Designing a minibinder against a DUF1826 domain

The chemical problem at this site is to satisfy two kinds of surface with one small chain. The target, a DUF1826 domain-containing protein from Gammaproteobacteria, offers a strand edge whose backbone needs hydrogen-bond partners, flanked by aromatic and aliphatic patches. Charged side chains lie among them, so a binder must cover nonpolar surface without forcing like charges together.

Target sequence: MQYPFNIFDKIYKKTAEIDIKEILLEVISNDLRLDPCYENWIMDMGNITKAFCNILDTAAVGFWLGSKRGCKRYHVDNVPLRMLVTYTGTGTEWLPHETVDLESFERGEPNEKIVINQSAIQFLNPWDISVFKGGSKGILHRTPDEAMKGSSLLMRLDHPSFWEKINQQNQSHVSSL

Starting binder, 63 residues: MLLSNEEITERLKEALELMDIGEDTDGVEVEEGIVILPNEPDDDDPYFELFFFRLLGIEPFDN

The predicted pose of the binder on its target:
């Protein structure tokens, strides 16, 4: 498989493993598909997908998988809930609330001015299942520098509503003109 | 969705019981705005790091 990669698709609770396998056909070689790790990895992602569908009370999720990471600045998600798992490489960096200079964050200061206690920065371990709350009580997090070099693999699950809204708009009144 | 951390934690724990994903409910970490469940690969499958290494950087081992 060529590296880096990044894929996104909608997958369904009832067929999660099948849907993920179909997505991965673009990026995984025949030799890797024969590795026992492949089936075990698919099962893990499928179980996590089903769990997040249950948390959201939805039949589907947006599924993102990739090594191409992008958000190096501390941020809070704009969606109510997001699930993140790092399978290899440095996990997502996040800040306990007491380590944040909120005024610096709100002014858009550089990352180093936002962190008031460098020793309290947290990192998710590989395989950790995390649910990030967004909005006013959300957790600041970012892609750490090591992960920005394409040396990590991240799965992200989102509520499917973004694509449903865009598809409905395209079908209803938003033409390509 | 305006879920509290307690609601997220309860639903995650329920989902784990339904999906049998994890067995260690004491391992769930909660901070305002985040819930973390430690998850481990099967200890009988020690090759995941090599698998991901091949996936990310050396998938065409043609040498």
């Amino acid at each position: 498989m060529q590296y880096p990669f990044n894929i996104f698709d909608k997958i369904y609770k009832k067929t999660a493993e099948i849907d993920i396998k179909e997505i991965l056909l673009e990026v995984i070689s025949n030799d890797l598909r024969l590795d026992p790790c492949y089936e075990n990895w698919i099962m893990d992602m499928g179980n996590i997908t089903k769990a997040f569908c249950n948390i959201l009370d939805t039949a589907a999720v947006g599924f993102w998988l990739g090594s191409k990471r992008g958000c190096k600045r501390y941020h809070v998600d704009n969606v109510p809930l997001r699930m993140l798992v790092t399978y290899t490489g440095t996990g997502t960096e996040w800040l306990p609330h007491e380590t944040v200079d909120l005024e610096s964050f709100e002014r858009g200061e550089p990352n180093e001015k936002i962190v008031i206690n460098q020793s309290a920065i947290q990192f998710l371990n590989p395989w950790d299942i995390s649910v990030f709350k967004g909005g006013s009580k959300g957790i600041l997090h970012r892609t750490p520098d090591e992960a920005m070099k394409g040396s990590s693999l991240l799965m992200r699950l989102d509520h499917p509503s973004f694509w449903e809204k865009i598809n409905q708009q395209n079908q209803s009144h938003v033409s390509s003109l | 969705m305006l879920l509290s951390n307690e609601e997220i934690t309860e639903r995650l724990k329920e989902a784990l019981e339904l999906m049998d994903i994890g067995e260690d409910t004491d391992g769930v970490e909660v901070e305002e705005g985040i819930v973390i469940l430690p998850n481990e690969p099967d200890d009988d499958d020690p090759y995941f790091e090599l698998f991901f290494f091949r996936l990310l950087g050396i998938e065409p081992f043609d040498n």

All structures and binding outcomes here are computed predictions, with no measured affinity behind them. In the starting model, the binder's second strand pairs with target I129 and V131. Its first helix lies against target A51 and I55, and its second helix gathers nonpolar side chains around target W41. Each round makes one or more replacements in the running best, initially this starting design.

1. The first round combines P38->N + N39->Q + E59->K. In the binder's loops, P38 grazes target D128, N39 hydrogen-bonds to target D44 and rests on target I129, and E59 has no lasting partner. It seems that the set, when placed in the running best, is inconsequential for predicted binding, and it is set aside. Binder N38 hydrogen-bonds to target D128. Binder Q39 keeps the old contacts and also reaches target W127, bonding to its backbone, while binder K59 stays free. The added bonds may only repay the cost of stripping water from these polar groups.

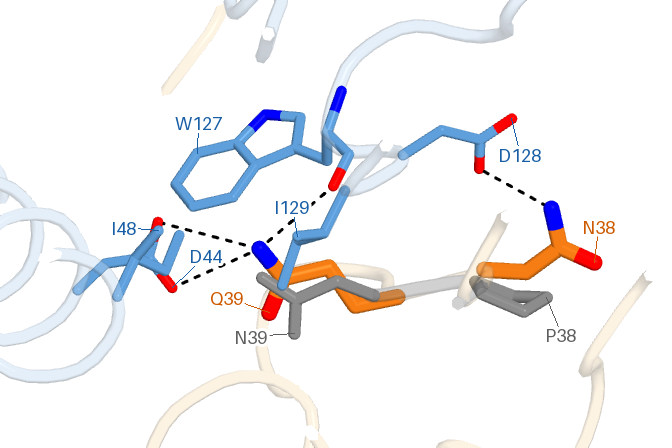
P38->N + N39->Q near target D44, W127, D128 and I129, with old side chains gray, new ones orange and target residues blue. Each close-up shows one of several predicted models, with close polar atoms joined by dashes; the text counts only contacts that most of the models share.

2. E49->Q neutralizes a glutamate in the binder's second helix that makes no persistent target contact. Benchmarked against the running best, the variant ranks about equally for predicted binding and is not kept. The new amide hydrogen-bonds to target T88, but probably gains little over bonding to water.

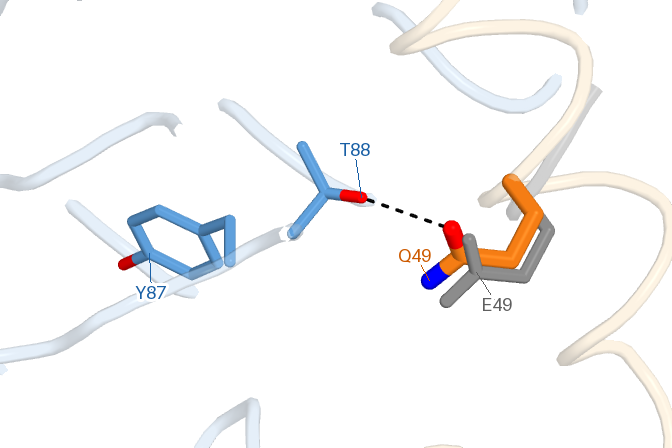
E49->Q beside target Y87 and T88.

3. E31->H alters the binder's first strand, where the glutamate lies against target W94, P96 and H97, close to the like charge of target E98. Predicted binding improves, and this variant becomes the running best. The histidine retains only the contact with target W94. Elsewhere, binder N39 gains hydrogen bonds to target W127 and D128, while binder E32 loses its backbone bond to target H97 and binder I34 leaves target I139. Relief of repulsion from target E98 is the likely benefit, and an imidazole ring is also a reasonable neighbor for tryptophan.

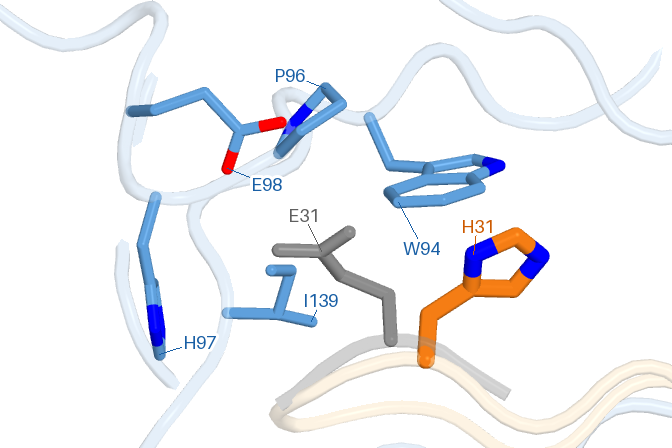
E31->H among target W94, P96, H97, E98 and I139.

4. I58->M changes a residue in the binder's tail that only brushes target M1 and S151. The replacement is expected to leave affinity essentially intact and is not carried forward. Methionine settles against target S151, but a small polar residue presumably offers it little nonpolar surface to bury.

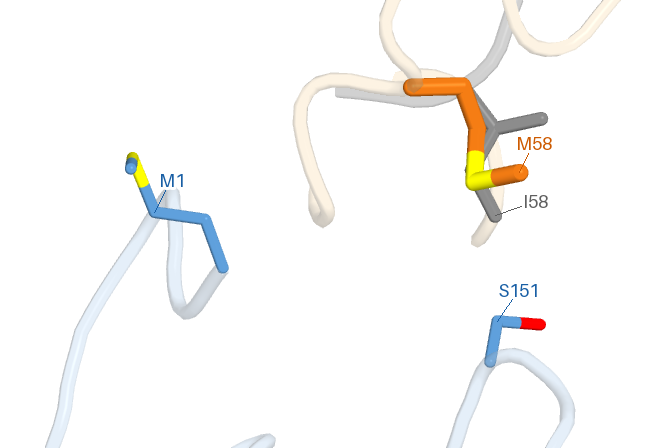
I58->M near target M1 and S151.

5. E32->R reverses a charge in the turn between the binder's strands, where the glutamate leans on target H97. The target is predicted to associate far less readily with this variant than with the running best, which stands. No reliable binding arrangement emerges, so contacts cannot explain the loss. The bulky guanidinium group may be hard to accommodate at this turn, but that is conjecture.

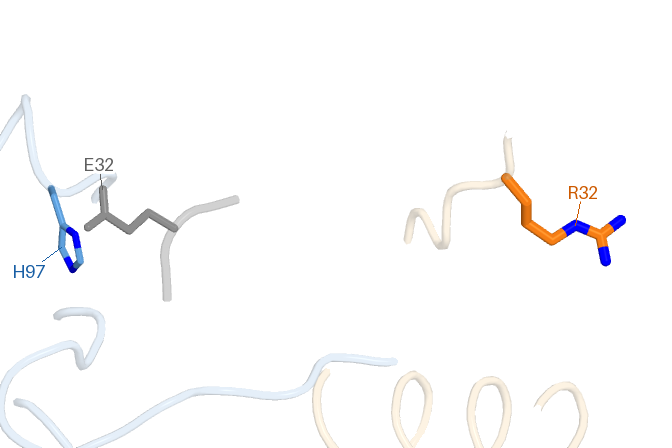
E32->R near target H97, with the variant laid onto the earlier design's pose.

6. I34->V trims a side chain on the binder's second strand that sits against target W94 and F132. In the prediction, the replacement appears inconsequential for binding, and isoleucine stays. Valine touches both aromatic residues as well. Its beta-branched shape, well suited to strands, apparently preserves what matters here.

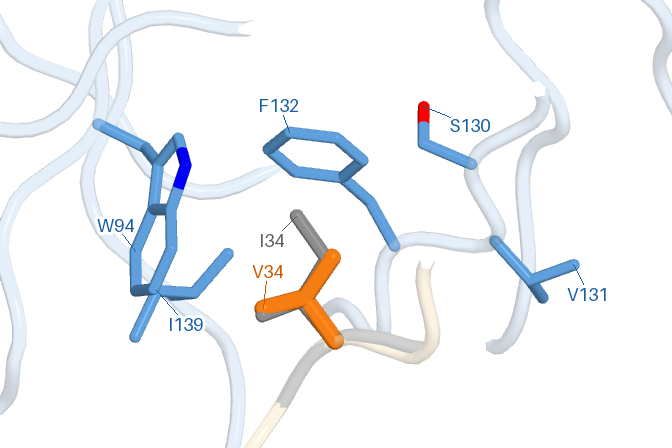
I34->V with target W94, F132 and I139 nearby.

7. I21->F + E32->M + L37->R spans three parts of the binder. I21, in the first helix, touches target N47, E32 touches target H97, and L37 both pairs its backbone with target I129 and lies against it. Benchmarked against the running best, the variant ranks lower for predicted binding and is dropped. The binder shifts, bringing its N-terminus toward target D44 and N47. Binder F21 finds no stable partner, and binder M32 meets target K133, K137 and I139. Binder R37 forms a salt bridge with target D128 but gives up the pairing with target I129. Weakened strand pairing is a plausible cause, though the three effects cannot be separated.

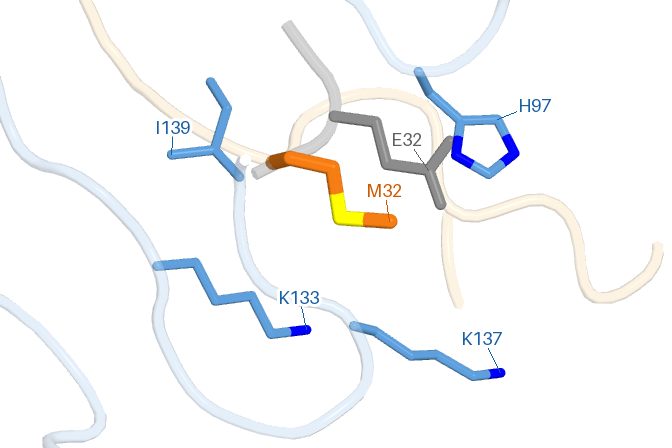
E32->M with target H97, K133, K137 and I139.

8. I34->F places an aromatic ring where the binder's isoleucine meets target W94 and F132. Predicted binding deteriorates, so the running best is unchanged. Phenylalanine keeps both partners and extends to target L124, S130 and I139, and binder E32 regains its backbone bond to target H97. The richer contacts do not explain the decline. Since valine is tolerated, the ring may be too large to fit without strain.

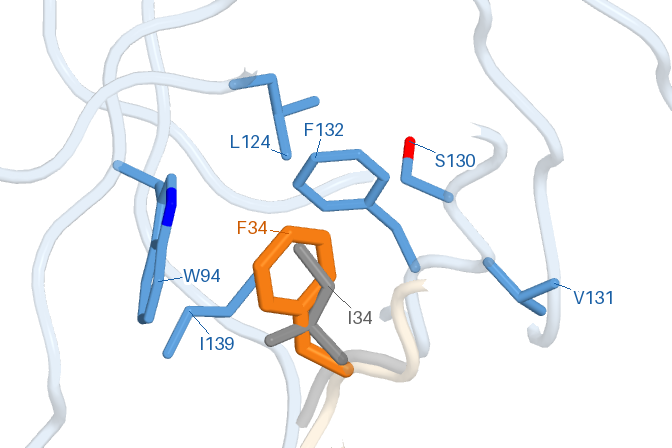
I34->F among target W94, L124, S130, F132 and I139.

9. E40->K reverses a charge in the loop after the binder's second strand, where the glutamate only skims target W127. The replacement is expected to raise affinity greatly, and it enters the running best. Lysine makes no closer contact, so local fit does not account for the gain. Farther off, binder L2 now meets target D44 and W127 and binder N5 meets target N47, while the N-terminal segment releases target K133 and L81. A similar rearrangement accompanies the loss in round 7, so it is unlikely to be the whole explanation. The binder's loop is rich in aspartates, and lysine may ease its longer-range repulsion from target D44 and D128.

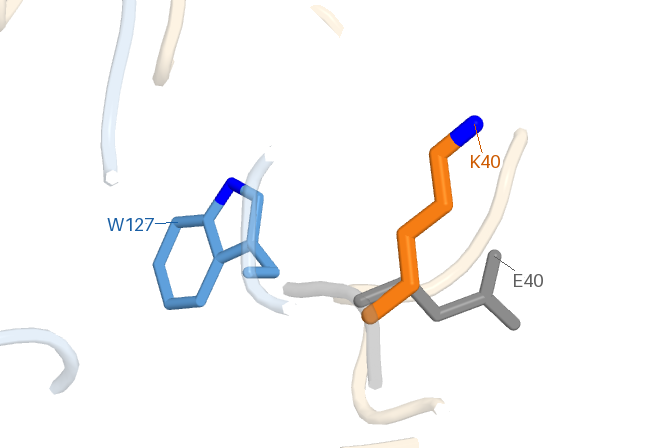
E40->K beside target W127.

10. E49->Q is tried again in the new running best, where the binder's glutamate still lacks a regular partner. The target is predicted to associate about as readily with the variant, and glutamate is retained. This time the glutamine makes no lasting contact. Together with round 2, this suggests that the bond to target T88 counts for little.

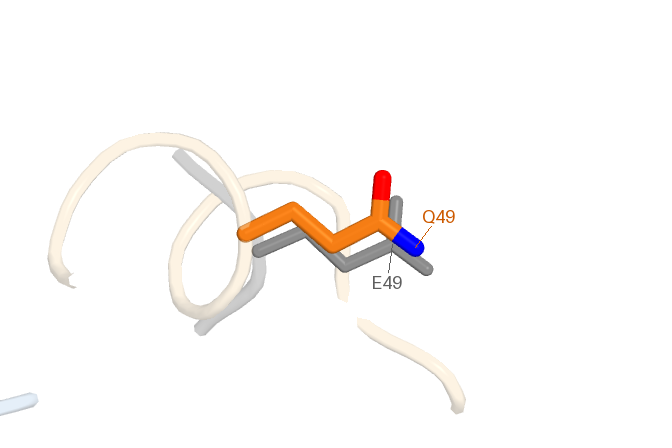
E49->Q, with no target residue close enough to be drawn.

11. N39->E puts a carboxylate in place of the binder amide that hydrogen-bonds to target D44 and rests on target I129. In the model, this proves strongly unfavorable to binding, and asparagine stays. Glutamate still touches target I129, but the hydrogen bond gives way to a close approach of two negative charges. Binder contacts with target N54, H97 and I139 also lapse. The similarly sized glutamine is tolerated within the combination of round 1, which points to charge and the missing donor as the likely trouble.

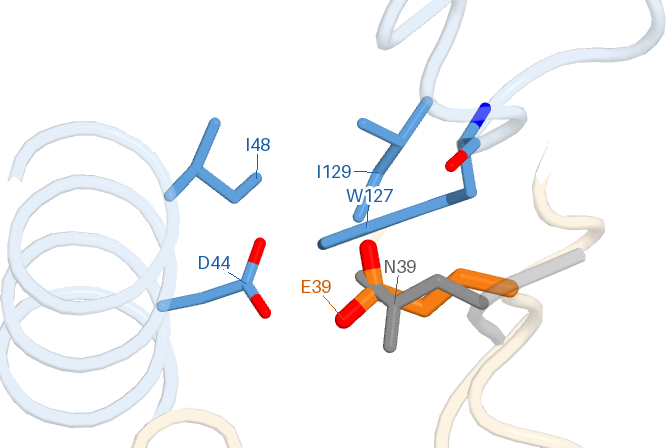
N39->E near target D44, W127 and I129.

12. In L12->F + I36->V + P41->R, the original binder residues touch target I55 from the first helix, target W94, L124 and D128 from the second strand, and target W127 from the following loop, respectively. The variant ranks below the running best for predicted binding and is discarded. Binder F12 reaches additionally to target M83, I129 and V131, binder V36 loses target W94, and binder R41 forms a salt bridge with target D44 and bonds to the backbone of target W127. The N-terminal contacts gained in round 9 disappear. Arginine may displace binder L2 from their shared partners, but the larger ring or shorter strand residue could equally be responsible.

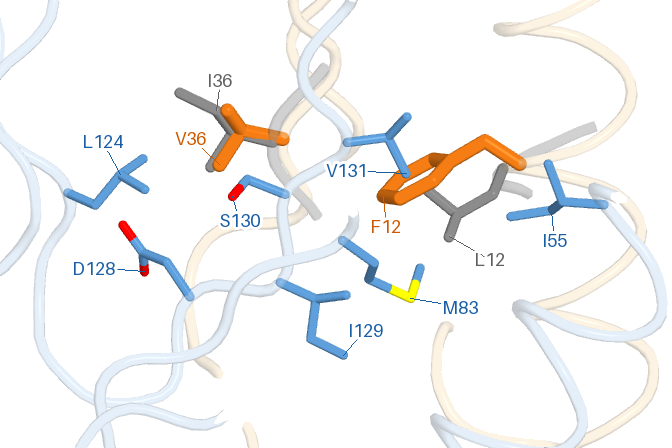
L12->F + I36->V with target I55, M83, L124, D128, I129 and V131.

13. E14->K reverses a charge on the binder's first helix, at a position with no sustained target contact. Predicted binding holds steady, and the running best remains. Lysine finds no partner either. Set beside round 9, this suggests that the location of added positive charge matters more than net charge.

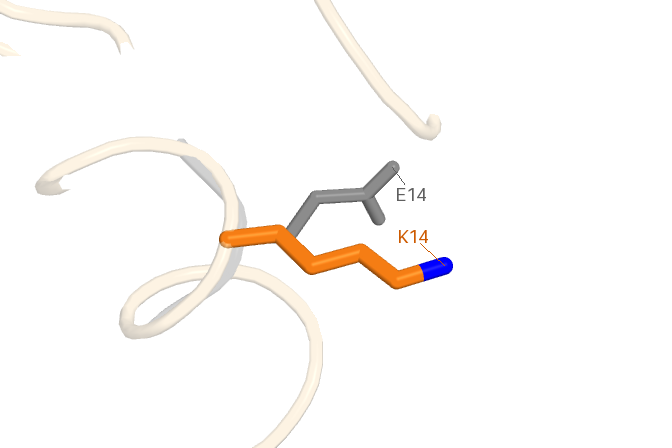
E14->K, with no target residue near enough to be shown.

14. L2->V + I34->L + G57->F alters both ends of the binder and its second strand. L2 covers target D44 and W127, I34 meets target W94, F132 and I139, and G57 lies just within reach of target M1 and Q2. The combination is expected to lower affinity sharply and is not kept. Binder V2 loses its partners, binder L34 loses target I139, and binder F57 lies against target M1, Q2 and S151. The binder shifts, and its first helix lets go of target N47 and K50. Loss of the N-terminal anchor may contribute, but no replacement is isolated.

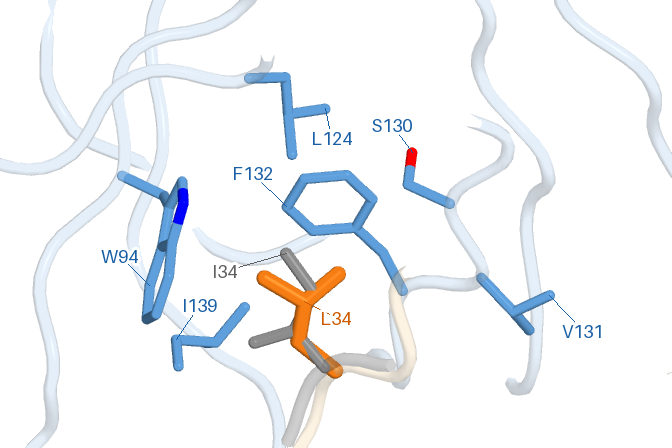
I34->L among target W94, L124, F132 and I139.

15. E14->K + E32->K + D45->Y removes three acidic groups from the binder. E14 and D45, the latter in the second helix, have no lasting partners, while E32 bonds through its backbone to target H97. The target is predicted to associate more readily with this variant, which becomes the running best. Binder K14 remains free, K32 preserves the backbone bond, and Y45 lies against target W127. Binder F48 and E49 also gain contacts with target W41 and T88, respectively. Aromatic contact from the tyrosine is an attractive explanation, but it is never tested alone. Round 13 argues against K14 acting by itself. The tolerance of lysine here also suggests that positive charge alone does not explain the arginine result in round 5.

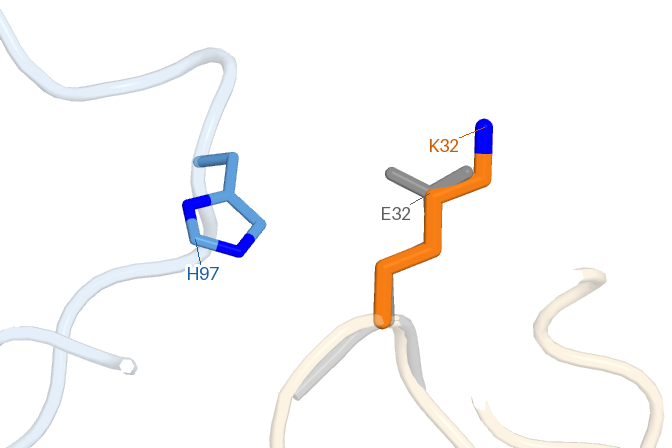
E32->K beside target H97.

16. M19->V shortens a side chain in the binder's first helix that rests against target K133. The replacement seems inconsequential for predicted binding, and methionine is kept. Valine maintains the contact, while binder D20 gains a salt bridge with target K137 and binder N39 a backbone bond to target D128. A modest nonpolar group apparently suffices here, and the extra polar contacts bring no evident benefit.

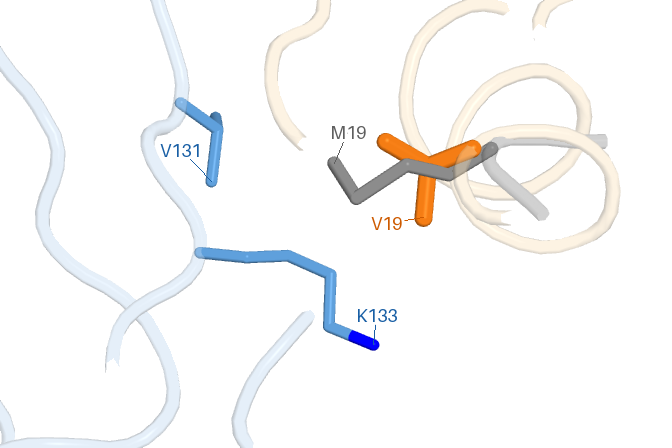
M19->V near target V131 and K133.

The best design overall comes from round 15 and carries E14->K + E31->H + E32->K + E40->K + D45->Y. It is predicted to bind far better than the starting design, and its interface is modelled with confidence.

Final binder: MLLSNEEITERLKKALELMDIGEDTDGVEVHKGIVILPNKPDDDYPYFELFFFRLLGIEPFDN

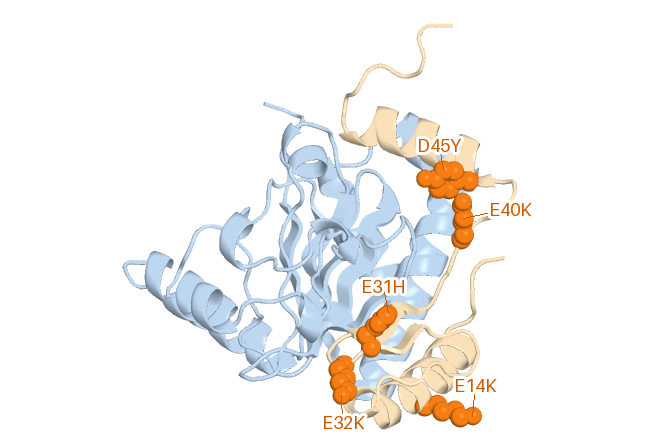
The whole final complex, with the target pale blue, the binder pale orange and side chains that differ from the start as orange spheres.

The predictions favor a binder that pairs the backbones of its G33, V35 and L37 with target K133, V131 and I129. Along that strand, binder position 34 suits a compact, beta-branched side chain against target W94 and F132, and I36 covers target W94 and L124. On one flank, binder L2, I8, L12 and L16 supply aliphatic contacts across target W127, I48, I55 and V131. On the other, binder F48, F51, F52 and L55 surround target W41, with Y45 beside target W127. This aromatic and aliphatic cluster around target W41 persists from the start, although its members are never varied.

Near the target's acidic groups, the predictions favor histidine over glutamate at binder position 31, a neutral amide donor at 39 and lysine over glutamate at 40. They disfavor a carboxylate facing target D44, arginine at binder position 32 and phenylalanine at 34. More tentatively, they warn against combinations that disturb the strand pairing or the N-terminal contacts. Extra hydrogen bonds or contacts alone are a poor guide to predicted binding at this site.